Target, an anti-sigma factor antagonist from Phycisphaerae (possibly a single domain of the protein): MSELRTSTEMVPSARVEGDALVLSVRGEIDLHNSPELRTEVLDLLNKQSPKRLILNLGQVPYMDSSAIAVLVESLQKVRKSGGRVLLTDLQPRVKSLLEIARLGSIFVICKDEAEALTK

Starting design, a 64-residue minibinder: GLEEFEELVRRFFEILKGFPKEEAKRIAEVFKDLAKELMERHGLSDEEKKEIEELFDKELRELQ

Here is the predicted structure of the unmutated complex.
Amino acid sequence: MSELRTSTEMVPSARVEGDALVLSVRGEIDLHNSPELRTEVLDLLNKQSPKRLILNLGQVPYMDSSAIAVLVESLQKVRKSGGRVLLTDLQPRVKSLLEIARLGSIFVICKDEAEALTK
Amino acid sequence: GLEEFEELVRRFFEILKGFPKEEAKRIAEVFKDLAKELMERHGLSDEEKKEIEELFDKELRELQ
């Protein structure tokens, strides 16, 4: 396990664990702040090229379509190296958004990081 | 504003070019539904919403 430095408050922690890049995300993600999240996530993906991008969304109470775009772009990036995106600790509102949008099939939904690390 | 939404749509469809065609179409339809809510929340006029929807439909046809 290797702790990484992050540049935005939206990603309070990042670490490498085996072939996984594990990020914690914090705050409501909307049109005005999603570019900062995008930049941080893509920079980390470029440096680490993980097989699993694990996003802990336990501190994310809200997401809109701009936030969804960041998740999808992250998936596209990780798939270039044969990897997957796993989402953990979903709060009810975000979980409902993903279910209504039928996006549960392109991401791996896990209860927590421990489960995501077993996949 | 309108320009921000146009950029969001165009960038999103560039991202979708990296996905298999059927998957990209499914994701695009989902994004269209979600973007409608975002446009409402940001107070776009009916004319502005129509412009974004037309851009979306054009980009979706190009995925076909």
């Amino acid at each position: 396990m290797s702790e990484l430095r992050t540049s935005t408050e939206m990603v309070p922690s990042a670490r490498v664990e085996g072939d996984a890049l594990v990020l914690s995300v914090r705050g409501e993600i909307d049109l005005h702040n999603s570019p900062e999240l995008r930049t941080e996530v893509l920079d980390l993906l470029n440096k680490q090229s993980p097989k699993r991008l694990i996003l802990n969304l336990g501190q994310v109470p809200y997401m809109d379509s701009s936030a969804i775009a960041v998740l999808v772009e992250s998936l596209q990036k990780v798939r270039k190296s044969g990897g997957r995106v796993l989402l953990t600790d979903l709060q009810p509102r975000v979980k409902s958004l993903l279910e209504i949008a039928r996006l549960g099939s392109i991401f791996v939904i896990c209860k927590d990081e421990a489960e995501a690390l077993t996949k | 504003g309108l320009e921000e939404f146009e950029e969001l749509v165009r960038r999103f469809f560039e991202i979708l070019k990296g996905f298999p065609k059927e998957e990209a179409k499914r994701i695009a339809e989902v994004f269209k539904d979600l973007a409608k809510e975002l446009m409402e929340r940001h107070g776009l006029s009916d004319e502005e919403k129509k412009e974004i929807e037309e851009l979306f439909d054009k980009e979706l046809r190009e995925l076909q």

The site was largely helical. Target Ile68, Ala69, Val72, Leu75, Leu97, Ala101, Leu103 and Ile106 formed a nonpolar surface, bordered by Gln76, Arg79 and Arg102, with Leu31, Tyr62, Asp64 and Ser65 toward one end. The binder lay against it with two helices joined by a loop. Nothing was measured; all structures and outcomes came from computational prediction.

## Round 1: Ile27Tyr

Binder Ile27, in the second helix, rested against target Val72 and Ile106. Here Ile27Tyr lowered predicted binding and was dropped. The binder could no longer be placed with confidence, so no new contacts could be read. A large ring with a polar tip probably fitted this nonpolar spot poorly.

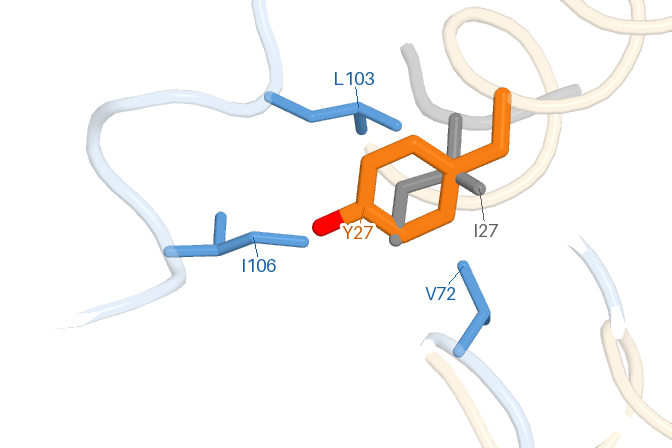
Ile27Tyr near target Val72, Leu103 and Ile106, with the old side chain gray, the new one orange and target residues blue. Throughout, dashed lines are the polar contacts of just the one model drawn; some don't hold up in repeat predictions, and the text doesn't count them.

## Round 2: Glu23Ser

Binder Glu23, early in the second helix, formed a salt bridge with target Arg79 and touched Ile106. Under Glu23Ser, the modelled interface became weaker, and glutamate stayed. No reliable binding geometry emerged, but serine, short and neutral, would presumably forfeit the charge pairing.

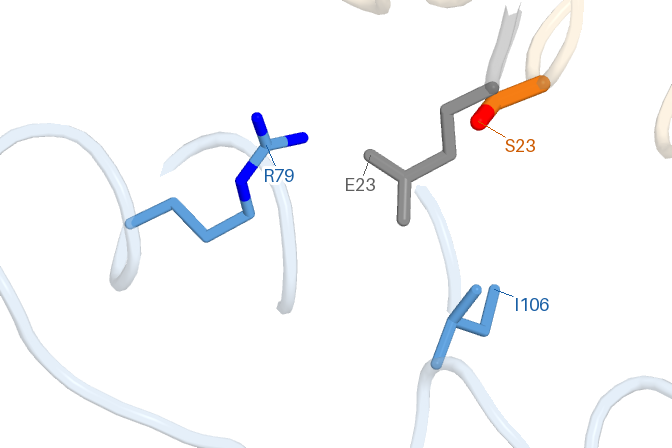
Glu23Ser with target Arg79 and Ile106.

## Round 3: Ile15Val

Binder Ile15, in the first helix, lay against target Val72, Glu73 and Gln76. Predicted affinity increased following Ile15Val, which entered the working design. Valine kept the same neighbors, so the contacts did not explain the gain; one carbon fewer may have eased the fit.

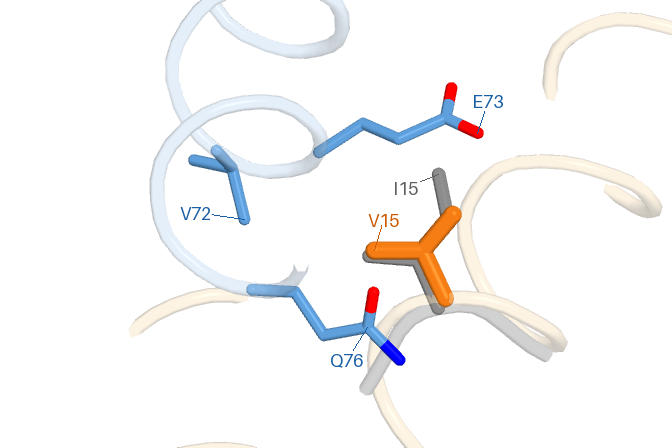
Ile15Val with target Val72, Glu73 and Gln76.

## Round 4: Val15Thr

Val15Thr put a hydroxyl on the binder side chain facing target Val72, Glu73 and Gln76. The model estimated little change in binding, and valine remained. Threonine met the same residues, suggesting that a small branched shape mattered more than polarity at this partly polar spot.

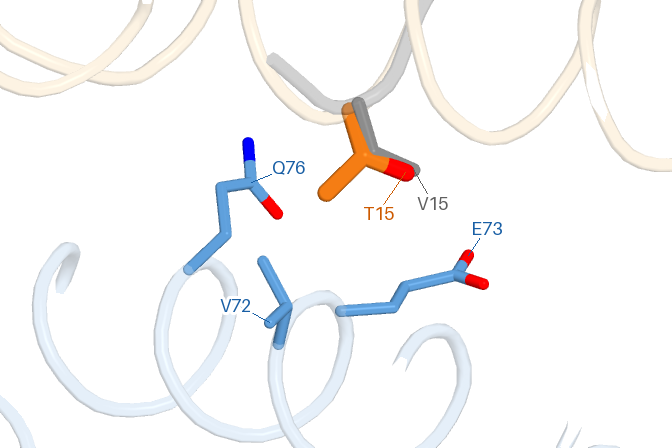
Val15Thr with target Val72, Glu73 and Gln76.

## Round 5: Phe31Gln

Binder Phe31, midway along the second helix, contacted target Ser65 and Ala69. Relative to the working design, Phe31Gln made a better predicted binder and was kept. Glutamine touched target Ser65 and Ile68 and hydrogen-bonded to the Ser65 backbone. A slender polar chain seemed to suit the serine's surroundings better than a ring.

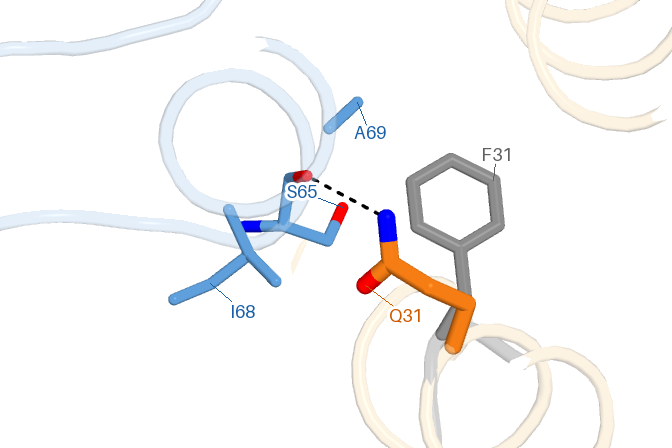
Phe31Gln with target Ser65, Ile68 and Ala69.

## Round 6: Arg11Glu and Arg26Trp

In the first helix, binder Arg11 lay against target Arg38, a like charge. In the second, binder Arg26 hydrogen-bonded to target Ser105 and the Arg102 backbone. Once Arg11Glu and Arg26Trp were introduced, the computed interaction weakened, and both were discarded.

Glu11 found no stable partner despite the charge reversal. Trp26 leaned on target Arg102, Leu103 and Ile106 without the former hydrogen bonds. Either substitution could have caused the decline.

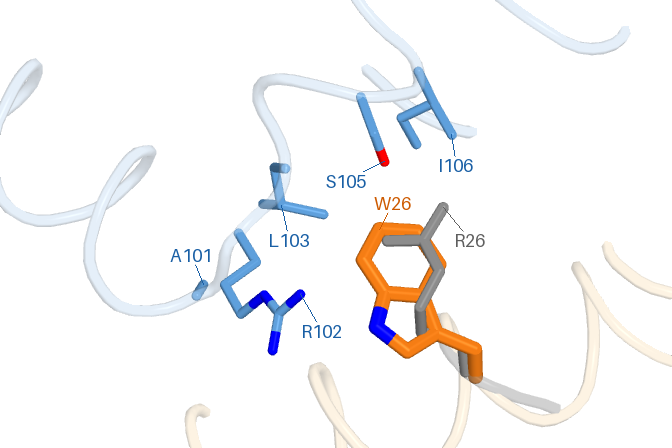
Arg26Trp with target Arg102, Leu103, Ser105 and Ile106.

## Round 7: Glu4Ala

Binder Glu4, near the start of the first helix, only grazed target Leu31. Here Glu4Ala kept predicted binding about steady and was not adopted. Alanine made no lasting contact, so the original touch probably contributed little.

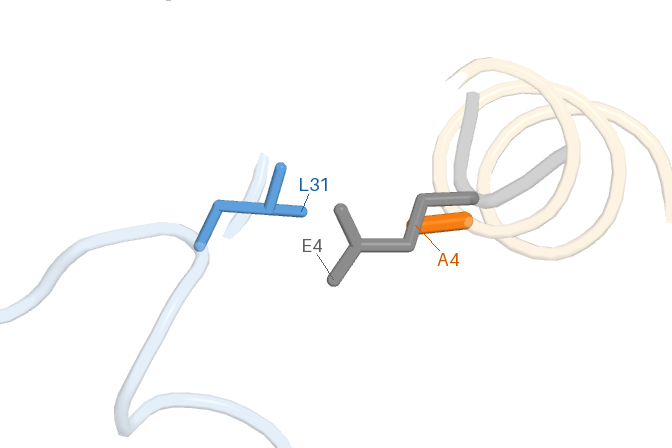
Glu4Ala with target Leu31.

## Round 8: Ala35Met

Binder Ala35, in the second helix, made marginal contact with target Ser65. Under Ala35Met, the modelled interface became stronger, and methionine was carried forward. It too only brushed Ser65, while binder Gln31 lost contact with target Ile68. The contacts left the gain unexplained.

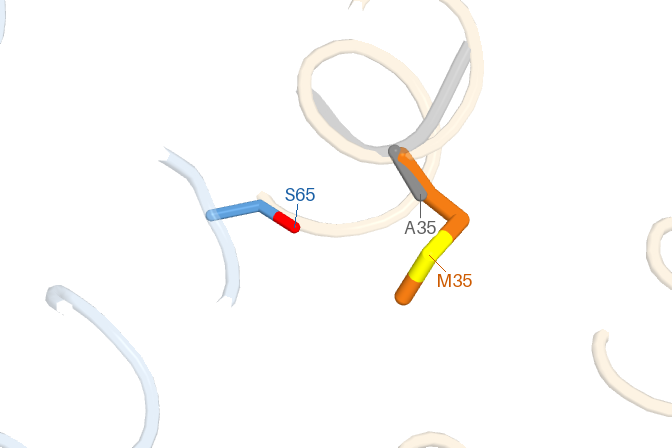
Ala35Met with target Ser65.

## Round 9: Val30Ile

Binder Val30, in the second helix, sat against target Ala101. Predicted affinity was roughly maintained following Val30Ile, so the working design kept valine. Isoleucine also reached target Leu103, but either branched nonpolar side chain apparently served this patch.

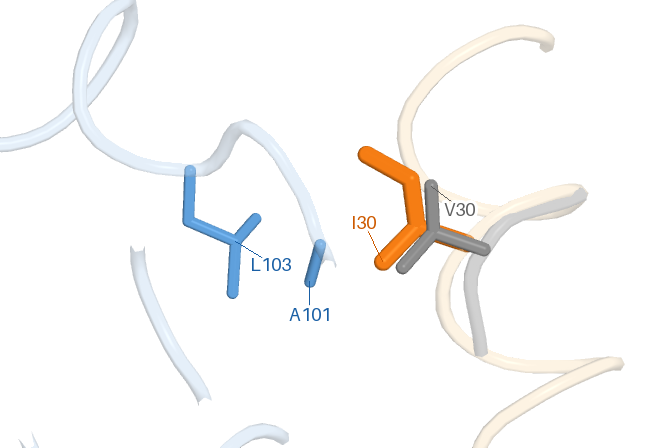
Val30Ile with target Ala101 and Leu103.

## Round 10: Arg26Phe and Asp33Gly

By this point neither Arg26 nor Asp33, both in the binder's second helix, held a persistent target contact. The model estimated that Arg26Phe with Asp33Gly boosted binding, and both were kept.

Phe26 settled against target Arg102, Gly33 made no stable contact, and binder Glu4 drew closer to target Leu31. Aromatic rings often pair well with arginine, but Trp26 had also touched Arg102 in a pair that fared worse. Neither substitution could be credited alone.

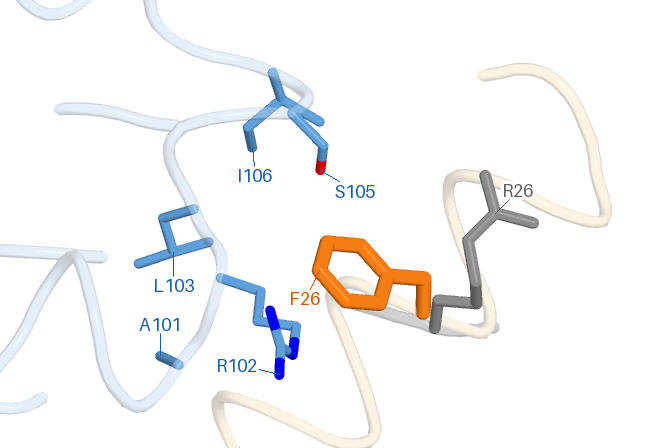
Arg26Phe with target Arg102 and its neighbors Ala101, Leu103, Ser105 and Ile106.

## Round 11: Gln31Phe

Binder Gln31 now touched target Ser65 and hydrogen-bonded to both its backbone and side chain. Relative to the working design, Gln31Phe made a far poorer predicted binder and was rejected.

The ring met target Ser65 and Ala69 without hydrogen bonds. Binder Phe12 gained target Val72, while binder Phe19 and Leu38 lost target Arg79 and Ser65, respectively. These scattered changes suggested that the ring shifted how the binder sat.

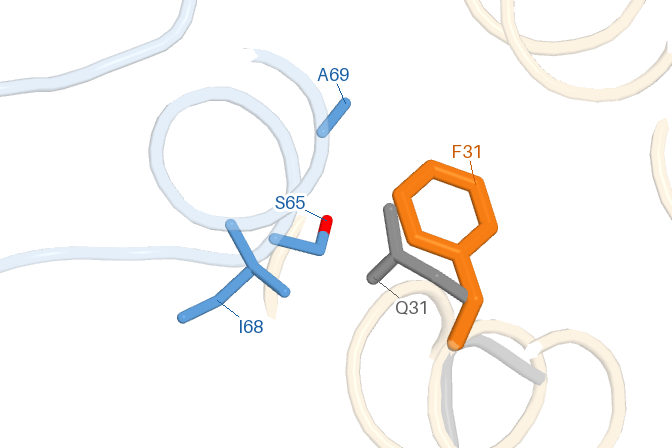
Gln31Phe with target Ser65, Ile68 and Ala69.

## Round 12: Gln31His

Gln31His placed a polar ring where the binder's glutamine hydrogen-bonded to target Ser65. Once it was introduced, the computed interaction weakened sharply, and glutamine stayed.

Histidine kept a hydrogen bond to Ser65, though not to its backbone, and touched target Ala69. Binder Phe12 again gained target Val72, and binder Leu34 lost target Leu97. Polarity evidently could not make up for a ring's shape here.

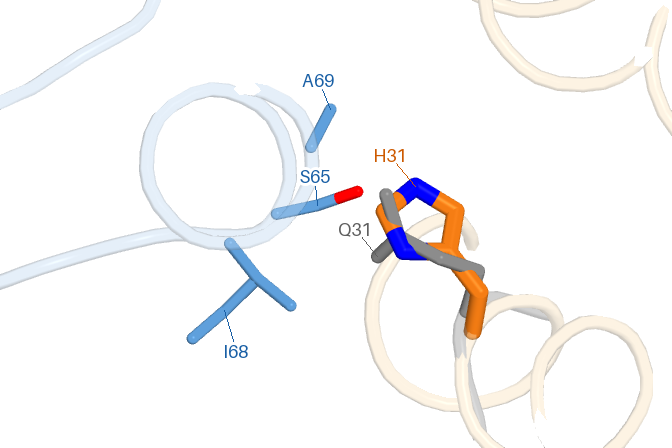
Gln31His with target Ser65, Ile68 and Ala69.

## Round 13: Pro20Gly

Pro20, in the binder's loop, skimmed target Arg79. Here Pro20Gly left predicted binding essentially steady and was set aside. Glycine held no contact, and binder Phe19 lost its touch on Arg79, implying that these loop contacts with the arginine mattered little.

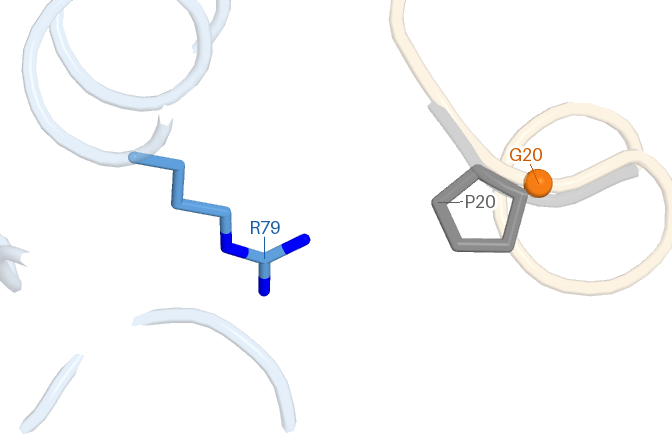
Pro20Gly with target Arg79.

## Round 14: Leu38Asp

Binder Leu38, late in the second helix, rested on target Asp64 and Ser65. Under Leu38Asp, the modelled interface became stronger, and aspartate joined the working design.

Asp38 hydrogen-bonded to the backbone and side chain of target Ser65, while binder Gln31 gave up its bond to that side chain. Carboxylates readily accept hydrogen bonds near the start of a helix, where Ser65 lay. This probably outweighed repulsion from target Asp64, which Asp38 also touched.

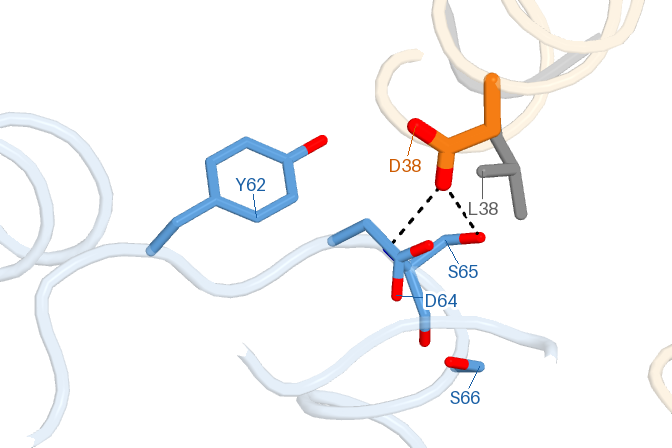
Leu38Asp with target Tyr62, Asp64, Ser65 and Ser66.

## Round 15: Gln31Glu

Binder Gln31 still touched target Ser65 and hydrogen-bonded to its backbone. Following Gln31Glu, predicted affinity was about maintained, and glutamine was retained. Glutamate kept the contact without the bond. With binder Asp38 present, that bond appeared dispensable, pointing to a slender shape as what glutamine and glutamate offered over the rings.

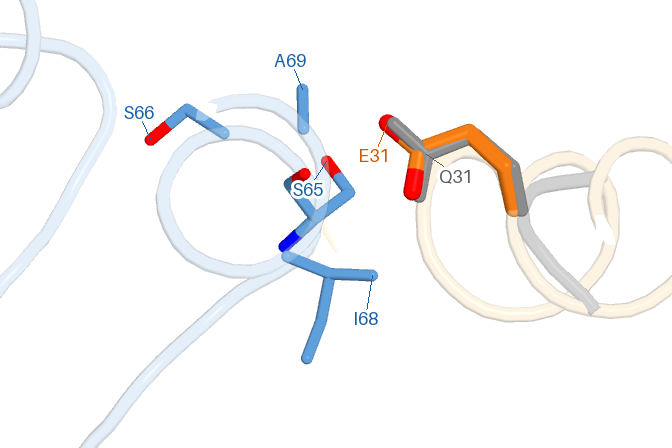
Gln31Glu with target Ser65, Ser66, Ile68 and Ala69.

## Round 16: Gly18Thr

Gly18, ending the binder's first helix, had only glancing contact with target Gln76. The model estimated that Gly18Thr hardly changed binding, and it was not kept. Both Thr18 and the backbone of binder Val15 hydrogen-bonded to Gln76. At this edge, such bonds may merely have replaced bonds to water.

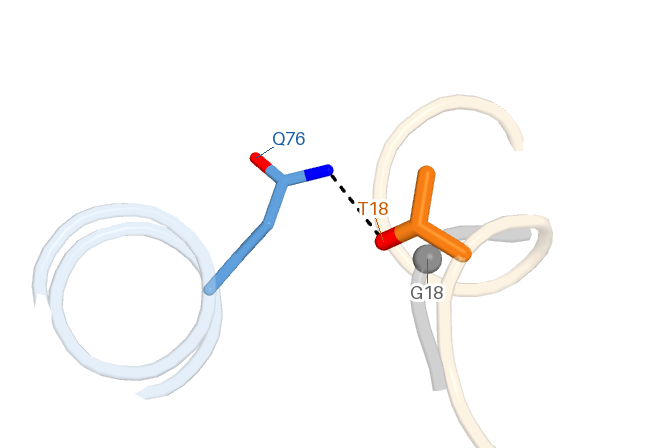
Gly18Thr with target Gln76.

## Round 17: Phe12Glu

Binder Phe12, in the first helix, lay against target Ala69. Relative to the working design, Phe12Glu made a roughly equivalent predicted binder, so phenylalanine remained. Glutamate also reached Ala69, and binder Gln31 regained target Ile68. The contact with Ala69 apparently needed no ring.

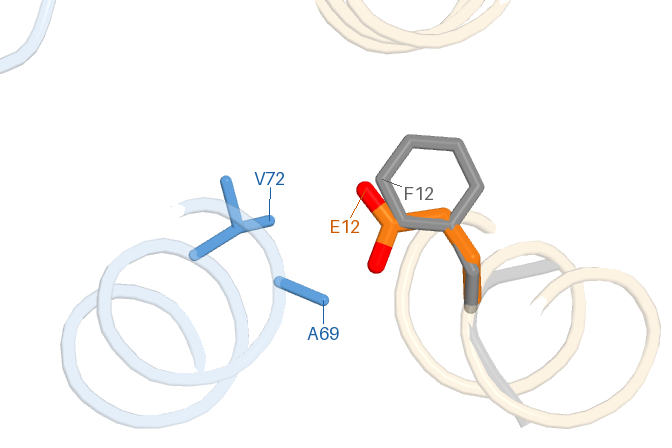
Phe12Glu with target Ala69 and Val72.

## The final design

The best design came from round 14 and carried Ile15Val, Arg26Phe, Phe31Gln, Asp33Gly, Ala35Met and Leu38Asp. It was predicted to bind far better than the start, with a confidently modelled interface.

Final sequence: GLEEFEELVRRFFEVLKGFPKEEAKFIAEVQKGLMKEDMERHGLSDEEKKEIEELFDKELRELQ

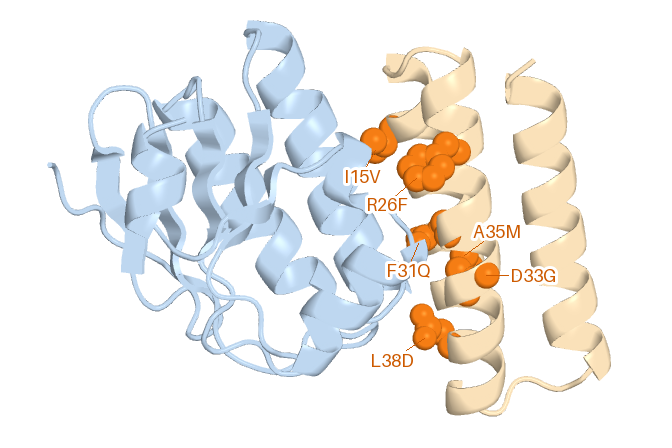
The whole final complex, with the target pale blue, the binder pale orange and side chains that differ from the start as orange spheres.

## What the target wants

The predictions favored compact nonpolar side chains over target Val72, Ala101 and Ile106: isoleucine at binder position 27, and valine or isoleucine at 30. Binder position 15 preferred valine or threonine to isoleucine. Binder Phe19 and Leu34 covered more of the nonpolar surface but were never varied.

At the polar borders, the predictions favored binder Glu23 opposite target Arg79 and, around target Ser65, aspartate at binder position 38 with glutamine or glutamate at 31. Binder Met35 helped for unclear reasons, and Phe26 and Gly33 were supported only as a pair. Binder positions 4, 12, 18 and 20 tolerated the substitutions tried.

The predictions argued most strongly against phenylalanine or histidine at binder position 31, and also against Tyr27, Ser23 and the combination of Glu11 with Trp26.